The target is RNA 2',3'-cyclic phosphodiesterase.

Target sequence: MAADRADATGAAGARAPAGSRTIGVAVQVPEPFGGWLQRTRESFGDPLAAAIPTHITLLPPTEVGDDALPGVEHHLTAVAGTERPFWIRLRGTGTFRPVSPVVFVALADGIGDCERLQERVLSGPLARELRFPYHPHVTVAHHLADELMDRAFKELAGYRADFEVRGFSLYEHGRDGVWRPRSEFAFAAAG

Starting binder sequence: GYKFTEEQIEEAKKHIKEELAKLGVKVEVEAEETPDALELVIIKDGKEYYANIYYPTEKDNHDIYPIYDIDDEESKQKLIKFVKQKLGLD

Structure prediction before any mutation:
């Protein structure tokens, strides 16, 4: 869960102070798409490919005190309880350049659902203002040389995947620099 | 929600085909509309490339994604630039 266009400010990659942790909240891209995209990201030379599971960000890297974490998890459980499963259609690539050094796989459907979910996640104990408008996306190249960024953009221009989102995960930034899911929050049953 | 008319969709497909033909590139273009976007599928030499055109939302998306307006020449040229970049014609 590295900071990209939506949160280019200073929390990304930094170790949390004692008594706190750095978290993120995201929709995990399921298999077989998640693993394939992760390996593809690695093939472009992106060092974050091994550190971050393939995902769509809802909450960018955020410091949370240890004593506040149970309240955050309670909030996320409640948010998930207000949602039902929805479909995402991934289609081809986009880029945030020159504003942010990101190439991503774009959503052709499911954007409104991600926006609604993100707004609910960023409420209550996680309320905060973002520096940029929220654009749900799947990062596949970040902070690479322009030639490699262009390669990612072109090679995945024909990429497609369809999947149903049934929940989201809270991730924690580990001491080894690796983001790992810590909690999963399932949506209400499809009705 | 916002939607493109059939005329706007056919004009976008025609515009892409005509502009690429000027470069000696023959493509087929297919379109599918979703609640969030007009999904354009460009087929060149049997390979598919996606050029999504997104509807305006409360959030300003046009700086990141192409927005197509049949009456706005700048938007039409931005779409072609985006397509050429994906096909490696830039």
């Amino acid at each position: 869960m590295a900071a990209d266009r939506a949160d280019a400010t200073g929390a990304a990659g930094a170790r949390a102070p004692a008594g706190s942790r750095t978290i993120g909240v995201a929709v995990q891209v399921p298999e077989p798409f998640g693993g394939w995209l992760q390996r593809t990201r690695e093939s472009f030379g992106d060092p974050l490919a091994a550190a971050i599971p393939t995902h769509i960000t809802l909450l960018p890297p955020t410091e949370v005190g240890d004593d506040a974490l149970p309240g955050v998890e309670h909030h996320l459980t409640a948010v998930a309880g207000t949602e039902r499963p929805f479909w995402i259609r991934l289609r081809g690539t986009g880029t945030f350049r020159p504003v942010s050094p990101v190439v991503f796989v774009a959503l052709a459907d499911g954007i409104g659902d991600c926006e609604r979910l993100q707004e609910r996640v960023l409420s209550g104990p996680l309320a905060r203002e973002l520096r940029f408008p929220y654009h749900p996306h799947v990062t596949v190249a970040h902070h690479l040389a322009d030639e490699l960024m262009d390669r990612a953009f072109k090679e995945l221009a024909g990429y497609r995947a369809d999947f149903e989102v049934r929940g989201f995960s809270l991730y924690e930034h580990g001491r080894d620099g690796v983001w790992r899911p810590r909690s999963e929050f399932a949506f209400a049953a499809a009705g | 929600g916002y939607k493109f008319t059939e005329e706007q969709i056919e004009e976008a497909k025609k515009h892409i085909k005509e502009e690429l033909a000027k470069l000696g590139v023959k493509v087929e273009v297919e379109a599918e509309e979703t609640p969030d976007a007009l999904e354009l599928v460009i087929i060149k030499d049997g390979k598919e490339y996606y050029a999504n055109i997104y509807y305006p939302t409360e959030k300003d998306n046009h700086d990141i994604y192409p927005i197509y307006d049949i009456d706005d020449e700048e938007s039409k040229q931005k779409l072609i630039k985006f397509v050429k970049q994906k096909l490696g014609l830039d």

All structures and binding changes are computed rather than measured, reflecting how a structure prediction model rates each variant's interface.

## Mutant 1: Asp36Ile

Asp36Ile, in a binder loop, is predicted to be strongly deleterious relative to the starting design, which is the initial reference. The aspartate hydrogen-bonds to the backbone of target Gly110, Ile111 and Gly112, where a loop enters a helix. Isoleucine rests against target Ala108, Asp109 and Ile111 but cannot make these bonds. Their loss probably outweighs any relief from removing a negative charge beside Asp109.

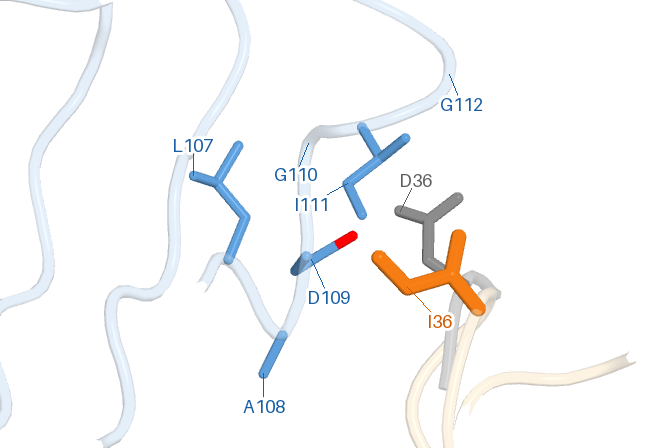
Asp36Ile beside target Leu107 to Gly112, with the old side chain in gray, the new one in orange and target residues in blue. The close-ups each come from a single predicted structure, whose polar contacts are dashed; the text goes by what most predictions agree on, which may be fewer bonds.

## Mutant 2: Val41Lys

With Val41Lys, in the binder's second strand, predicted affinity rises, and the mutant becomes the reference. Valine has no stable contact with the target, whereas lysine lies near target Arg160, and binder Tyr50 loses contact with target Tyr159. Two nearby positive charges would ordinarily repel, so the contacts do not explain the gain.

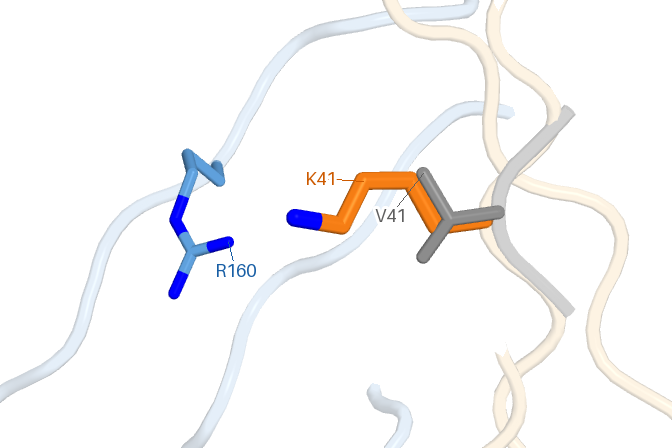
Val41Lys with target Arg160.

## Mutant 3: Gly88Glu

Gly88Glu leaves predicted binding unchanged and is not kept. In this loop near the binder's C-terminus, glycine only grazes target Lys154. Glutamate makes fuller contact, but no salt bridge appears despite the complementary charges.

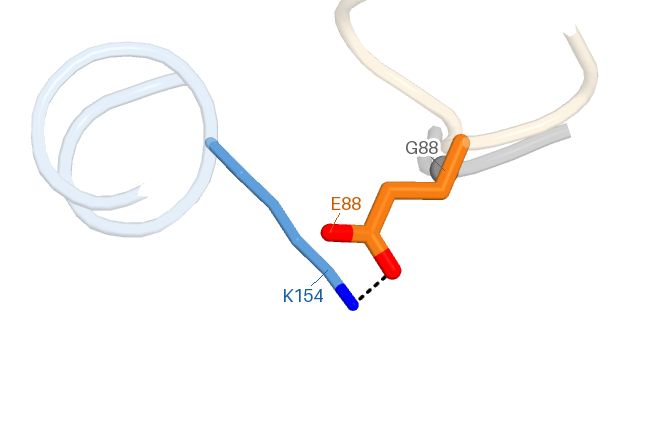
Gly88Glu with target Lys154.

## Mutant 4: Asp60Arg

The loop mutant Asp60Arg outperforms the reference in silico and replaces it. Aspartate touches target Met1, while arginine forms a salt bridge with Glu115 on a target helix. The longer, positive side chain plausibly suits this acidic site well enough to offset two lost contacts, those of binder Ala37 with target Ala108 and binder Tyr65 with target Phe104.

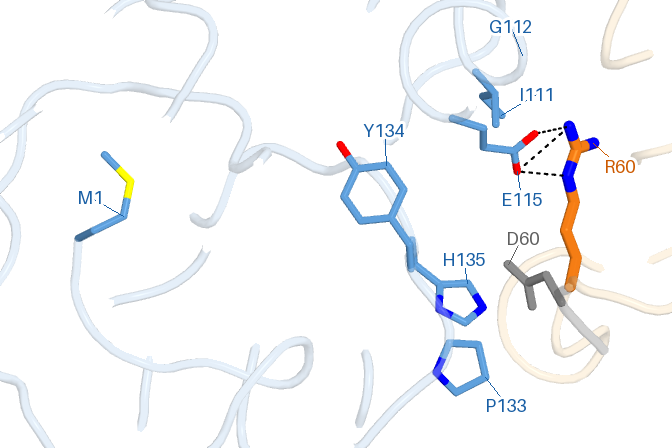
Asp60Arg with target residues including Met1, Ile111 and Glu115.

## Mutant 5: Asp36Thr

Predicted binding is reduced by Asp36Thr, so the reference remains Val41Lys + Asp60Arg. Threonine keeps the contact with target Ile111 but loses the hydrogen bonds to the target backbone from Gly110 to Gly112. Together with the isoleucine mutant, this suggests that the site favors a carboxylate, a group well suited to the exposed amides at the start of a helix.

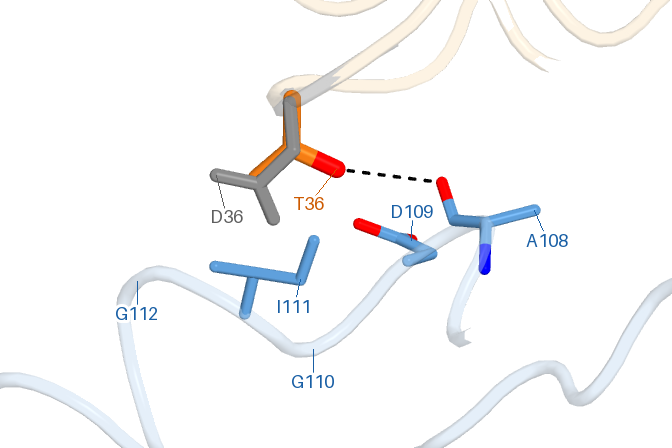
Asp36Thr beside target Ala108 to Gly112.

## Mutant 6: Tyr50Asn

Tyr50Asn, in the binder's third strand, makes predicted affinity fall sharply and is discarded. Tyrosine lies against target Arg91, Gly158 and Arg160 and hydrogen-bonds to the last of these. Asparagine retains only the Arg91 contact and the main-chain hydrogen bond with target Ala157. The broad ring and its hydroxyl seem to supply something that a new salt bridge between binder Glu39 and target Arg160 cannot replace.

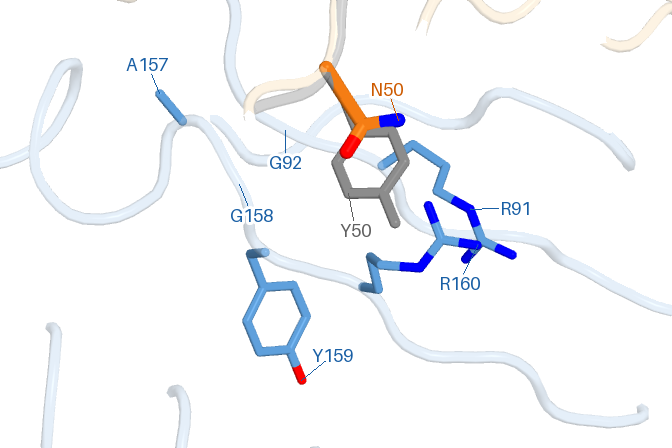
Tyr50Asn with target Arg91, Gly92 and Ala157 to Arg160.

## Mutant 7: Ile64Asn

The loop edit Ile64Asn is predicted to be beneficial and joins the reference. Isoleucine makes nonpolar contacts with target Phe96, Phe104 and His135, and the asparagine residue trades these for a hydrogen bond from its backbone to His135. Binder Tyr50, Lys59 and Arg60 also gain contacts with target Gly92, Glu115 and Ile111, respectively. The benefit may therefore come from how the loop settles, more than from the new side-chain amide.

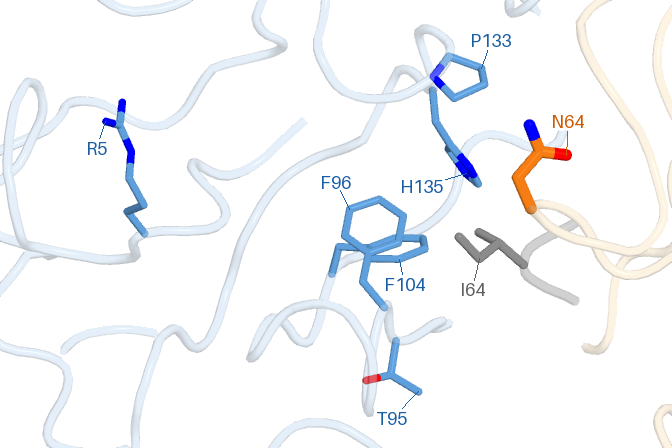
Ile64Asn with target residues including Phe96, Phe104 and His135.

## Mutant 8: Glu48Asp

Glu48Asp is predicted to be neutral, and the reference stands. Glutamate, in the third strand, skims target Gly158, and the shorter aspartate is similarly peripheral beside target Ala157 and Gly158. Binder Gln85 loses its contact with target Phe153 at no apparent cost.

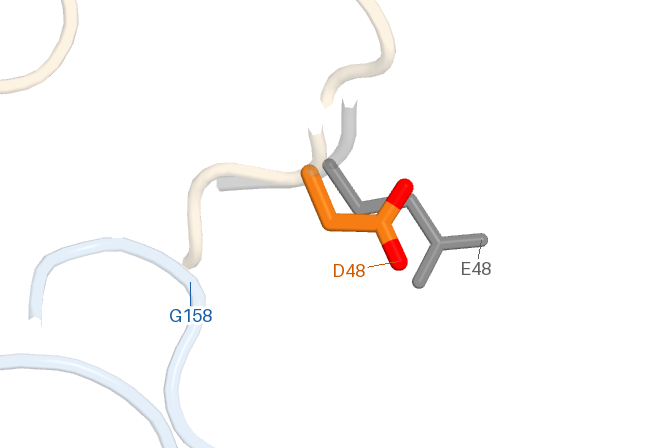
Glu48Asp with target Gly158.

## Mutant 9: Tyr54Asp

The Tyr54Asp mutant underperforms by a wide margin in silico and is set aside. From the third strand, tyrosine reaches the backbone of target Leu107 with a hydrogen bond and leans on target Ile111. Aspartate holds no lasting contact, probably because it is too short and too polar for this patch. Binder Tyr50 also loses target Gly92, and binder Asn64 its bond to target His135, although binder Tyr65 now meets target Ala106.

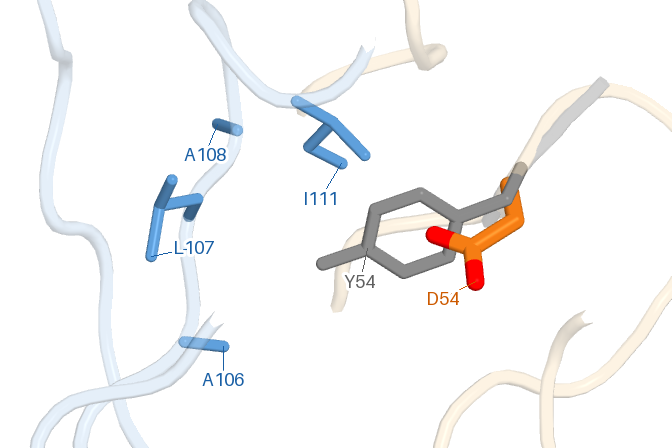
Tyr54Asp with target Ala106, Leu107, Ala108 and Ile111.

## Mutant 10: Ala37Gly

Predicted affinity falls with Ala37Gly, in the second strand, so alanine stays. Its light contact with target Ala108 disappears, binder Glu39 picks up that residue, and binder Tyr50 loses target Gly92. So marginal a contact hardly explains the result, but glycine's flexibility may loosen the strand next to binder Asp36.

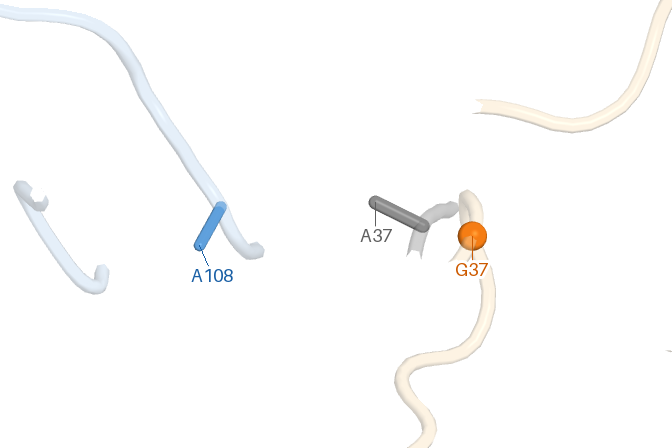
Ala37Gly with target Ala108.

## Mutant 11: Thr34Trp

Thr34Trp, in the first strand, performs about as well as the reference in silico and is not adopted. Threonine hydrogen-bonds to the backbone of target Ala108 and touches target Asp109. Tryptophan gives up that bond but spreads across both residues and target Arg89, while binder Ala37 gains contact with Ala108. Binder Glu32 and Glu39 lose their salt bridges to Arg89, and binder Asp36 its bond to target Ile111. The added packing may roughly balance these polar losses.

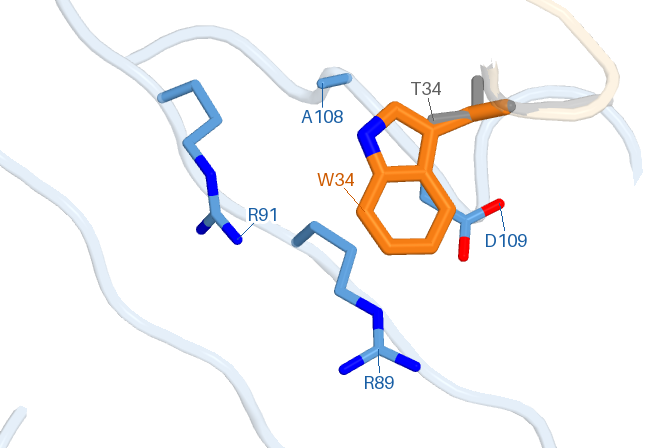
Thr34Trp with target Arg89, Arg91, Ala108 and Asp109.

## Mutant 12: Tyr2Phe

Predicted binding is unchanged by Tyr2Phe, which is not carried forward. Neither ring engages the target from the binder's N-terminal loop. Elsewhere, binder Phe82 gains contact with target Phe153 and binder Arg60 loses contact with target Ile111, with no evident net effect.

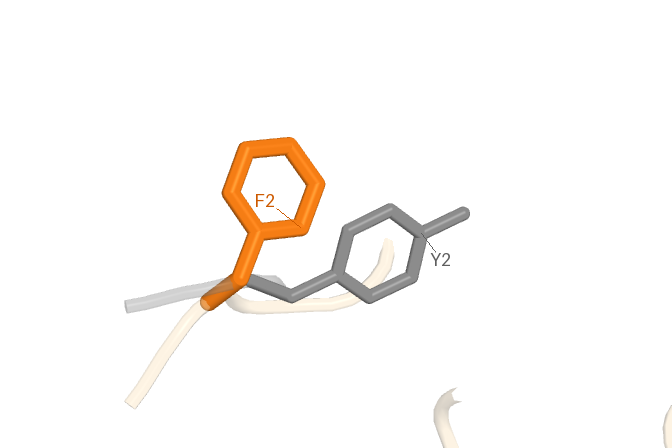
Tyr2Phe, with no target residue near enough to be drawn.

## Mutant 13: Tyr65His

Tyr65His is predicted to be deleterious, and the reference keeps its tyrosine. That loop residue sits against target His135, whereas the smaller histidine finds no steady partner. Binder Glu39 gains contact with target Ala108, but binder Tyr50, Arg60 and Asn64 lose their links to target Gly92, Ile111 and His135, respectively. The larger ring may help hold the loop in position.

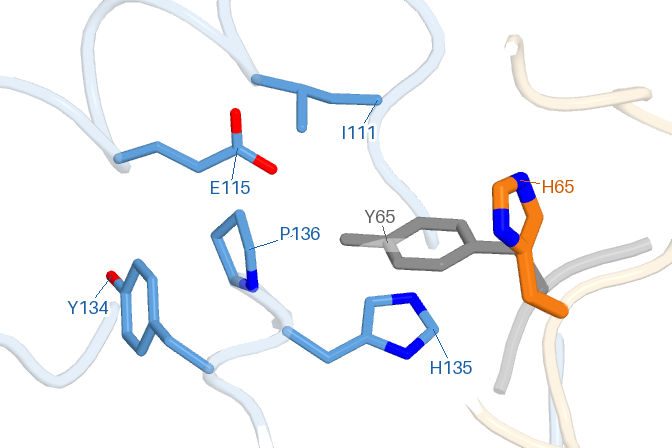
Tyr65His with target residues including Tyr134, His135 and Pro136.

## Mutant 14: Lys86Thr

With Lys86Thr, in the binder's second helix, predicted affinity holds level and the reference is retained. Lysine hydrogen-bonds to the backbone of target Thr93 and lies along target Phe153 and Ala157. Threonine loses the bond and merely brushes the latter two. Either these contacts contribute little, or a new one between binder Phe82 and target Phe153 compensates.

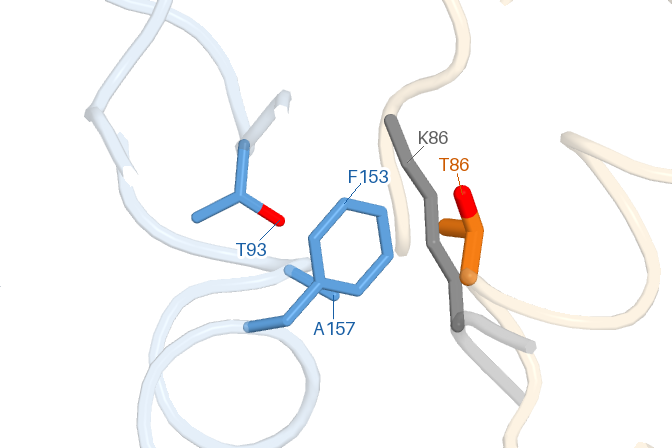
Lys86Thr with target Thr93, Phe153 and Ala157.

## Mutant 15: Asn52Trp

Asn52Trp, in the third strand, greatly reduces predicted binding and is rejected. Asparagine hydrogen-bonds to the backbone of target Arg91, while tryptophan instead contacts target Thr93, Gly94 and Ala106. Binder Tyr50, Lys59 and Arg60 lose target Gly92, Glu115 and Ile111, respectively, suggesting that the bulky ring disturbs the surrounding fit.

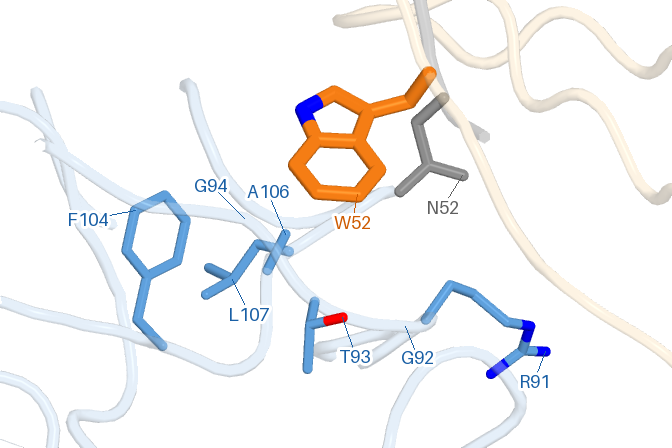
Asn52Trp with target residues including Arg91, Thr93, Gly94 and Ala106.

## Mutant 16: Asn52Tyr

Asn52Tyr is predicted to be strongly deleterious and is not kept. Like asparagine, tyrosine hydrogen-bonds to the backbone of target Arg91. It also nestles against target Arg91, Ala106 and Ala108, and binder Asn64 gains contact with target Pro133. Loss of the hydrogen bond therefore cannot explain both aromatic mutants. A likelier shared cause is excess bulk, though the contacts do not show this directly.

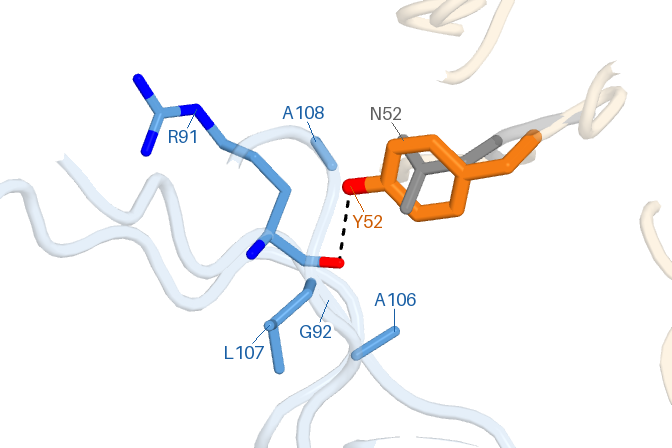
Asn52Tyr with target Arg91, Gly92 and Ala106 to Ala108.

## The resulting design

The best design of the series carries Val41Lys + Asp60Arg + Ile64Asn. It far outperforms the starting design in silico, and its interface is predicted with confidence.

Final binder sequence: GYKFTEEQIEEAKKHIKEELAKLGVKVEVEAEETPDALELKIIKDGKEYYANIYYPTEKRNHDNYPIYDIDDEESKQKLIKFVKQKLGLD

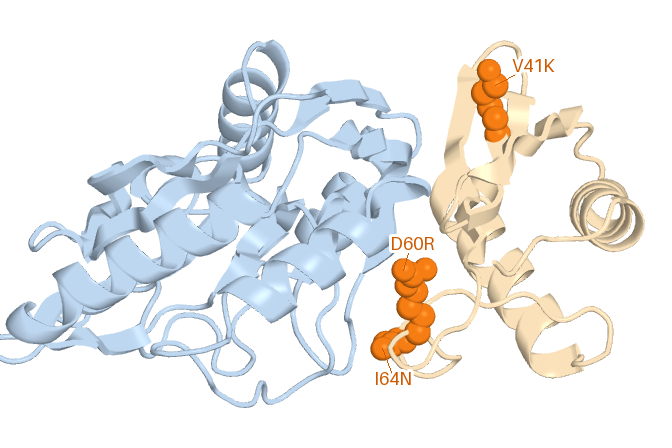
The final complex, with the target in pale blue, the binder in pale orange and the side chains that differ from the start as orange spheres.

## What the target asks of a binder

The predictions favor binder side chains that reach the target's exposed backbone: aspartate at position 36 for target Gly110 to Gly112, a compact asparagine at 52 for target Arg91, and tyrosine at 54 for target Leu107. They also favor tyrosines at binder positions 50 and 65, the first against target Arg91 and Arg160 and the second against target His135. In the binder loop, arginine at 60 is preferred opposite target Glu115, and asparagine over isoleucine at 64. Lysine at binder position 41 is favored for reasons the contacts leave open.

The same predictions argue against isoleucine or threonine at binder position 36, aromatic bulk at 52, glycine at 37, and smaller polar replacements for the three interface tyrosines. Binder positions 2, 34, 48, 86 and 88 each tolerate the one edit tried, and added contact alone is no assurance of higher predicted affinity.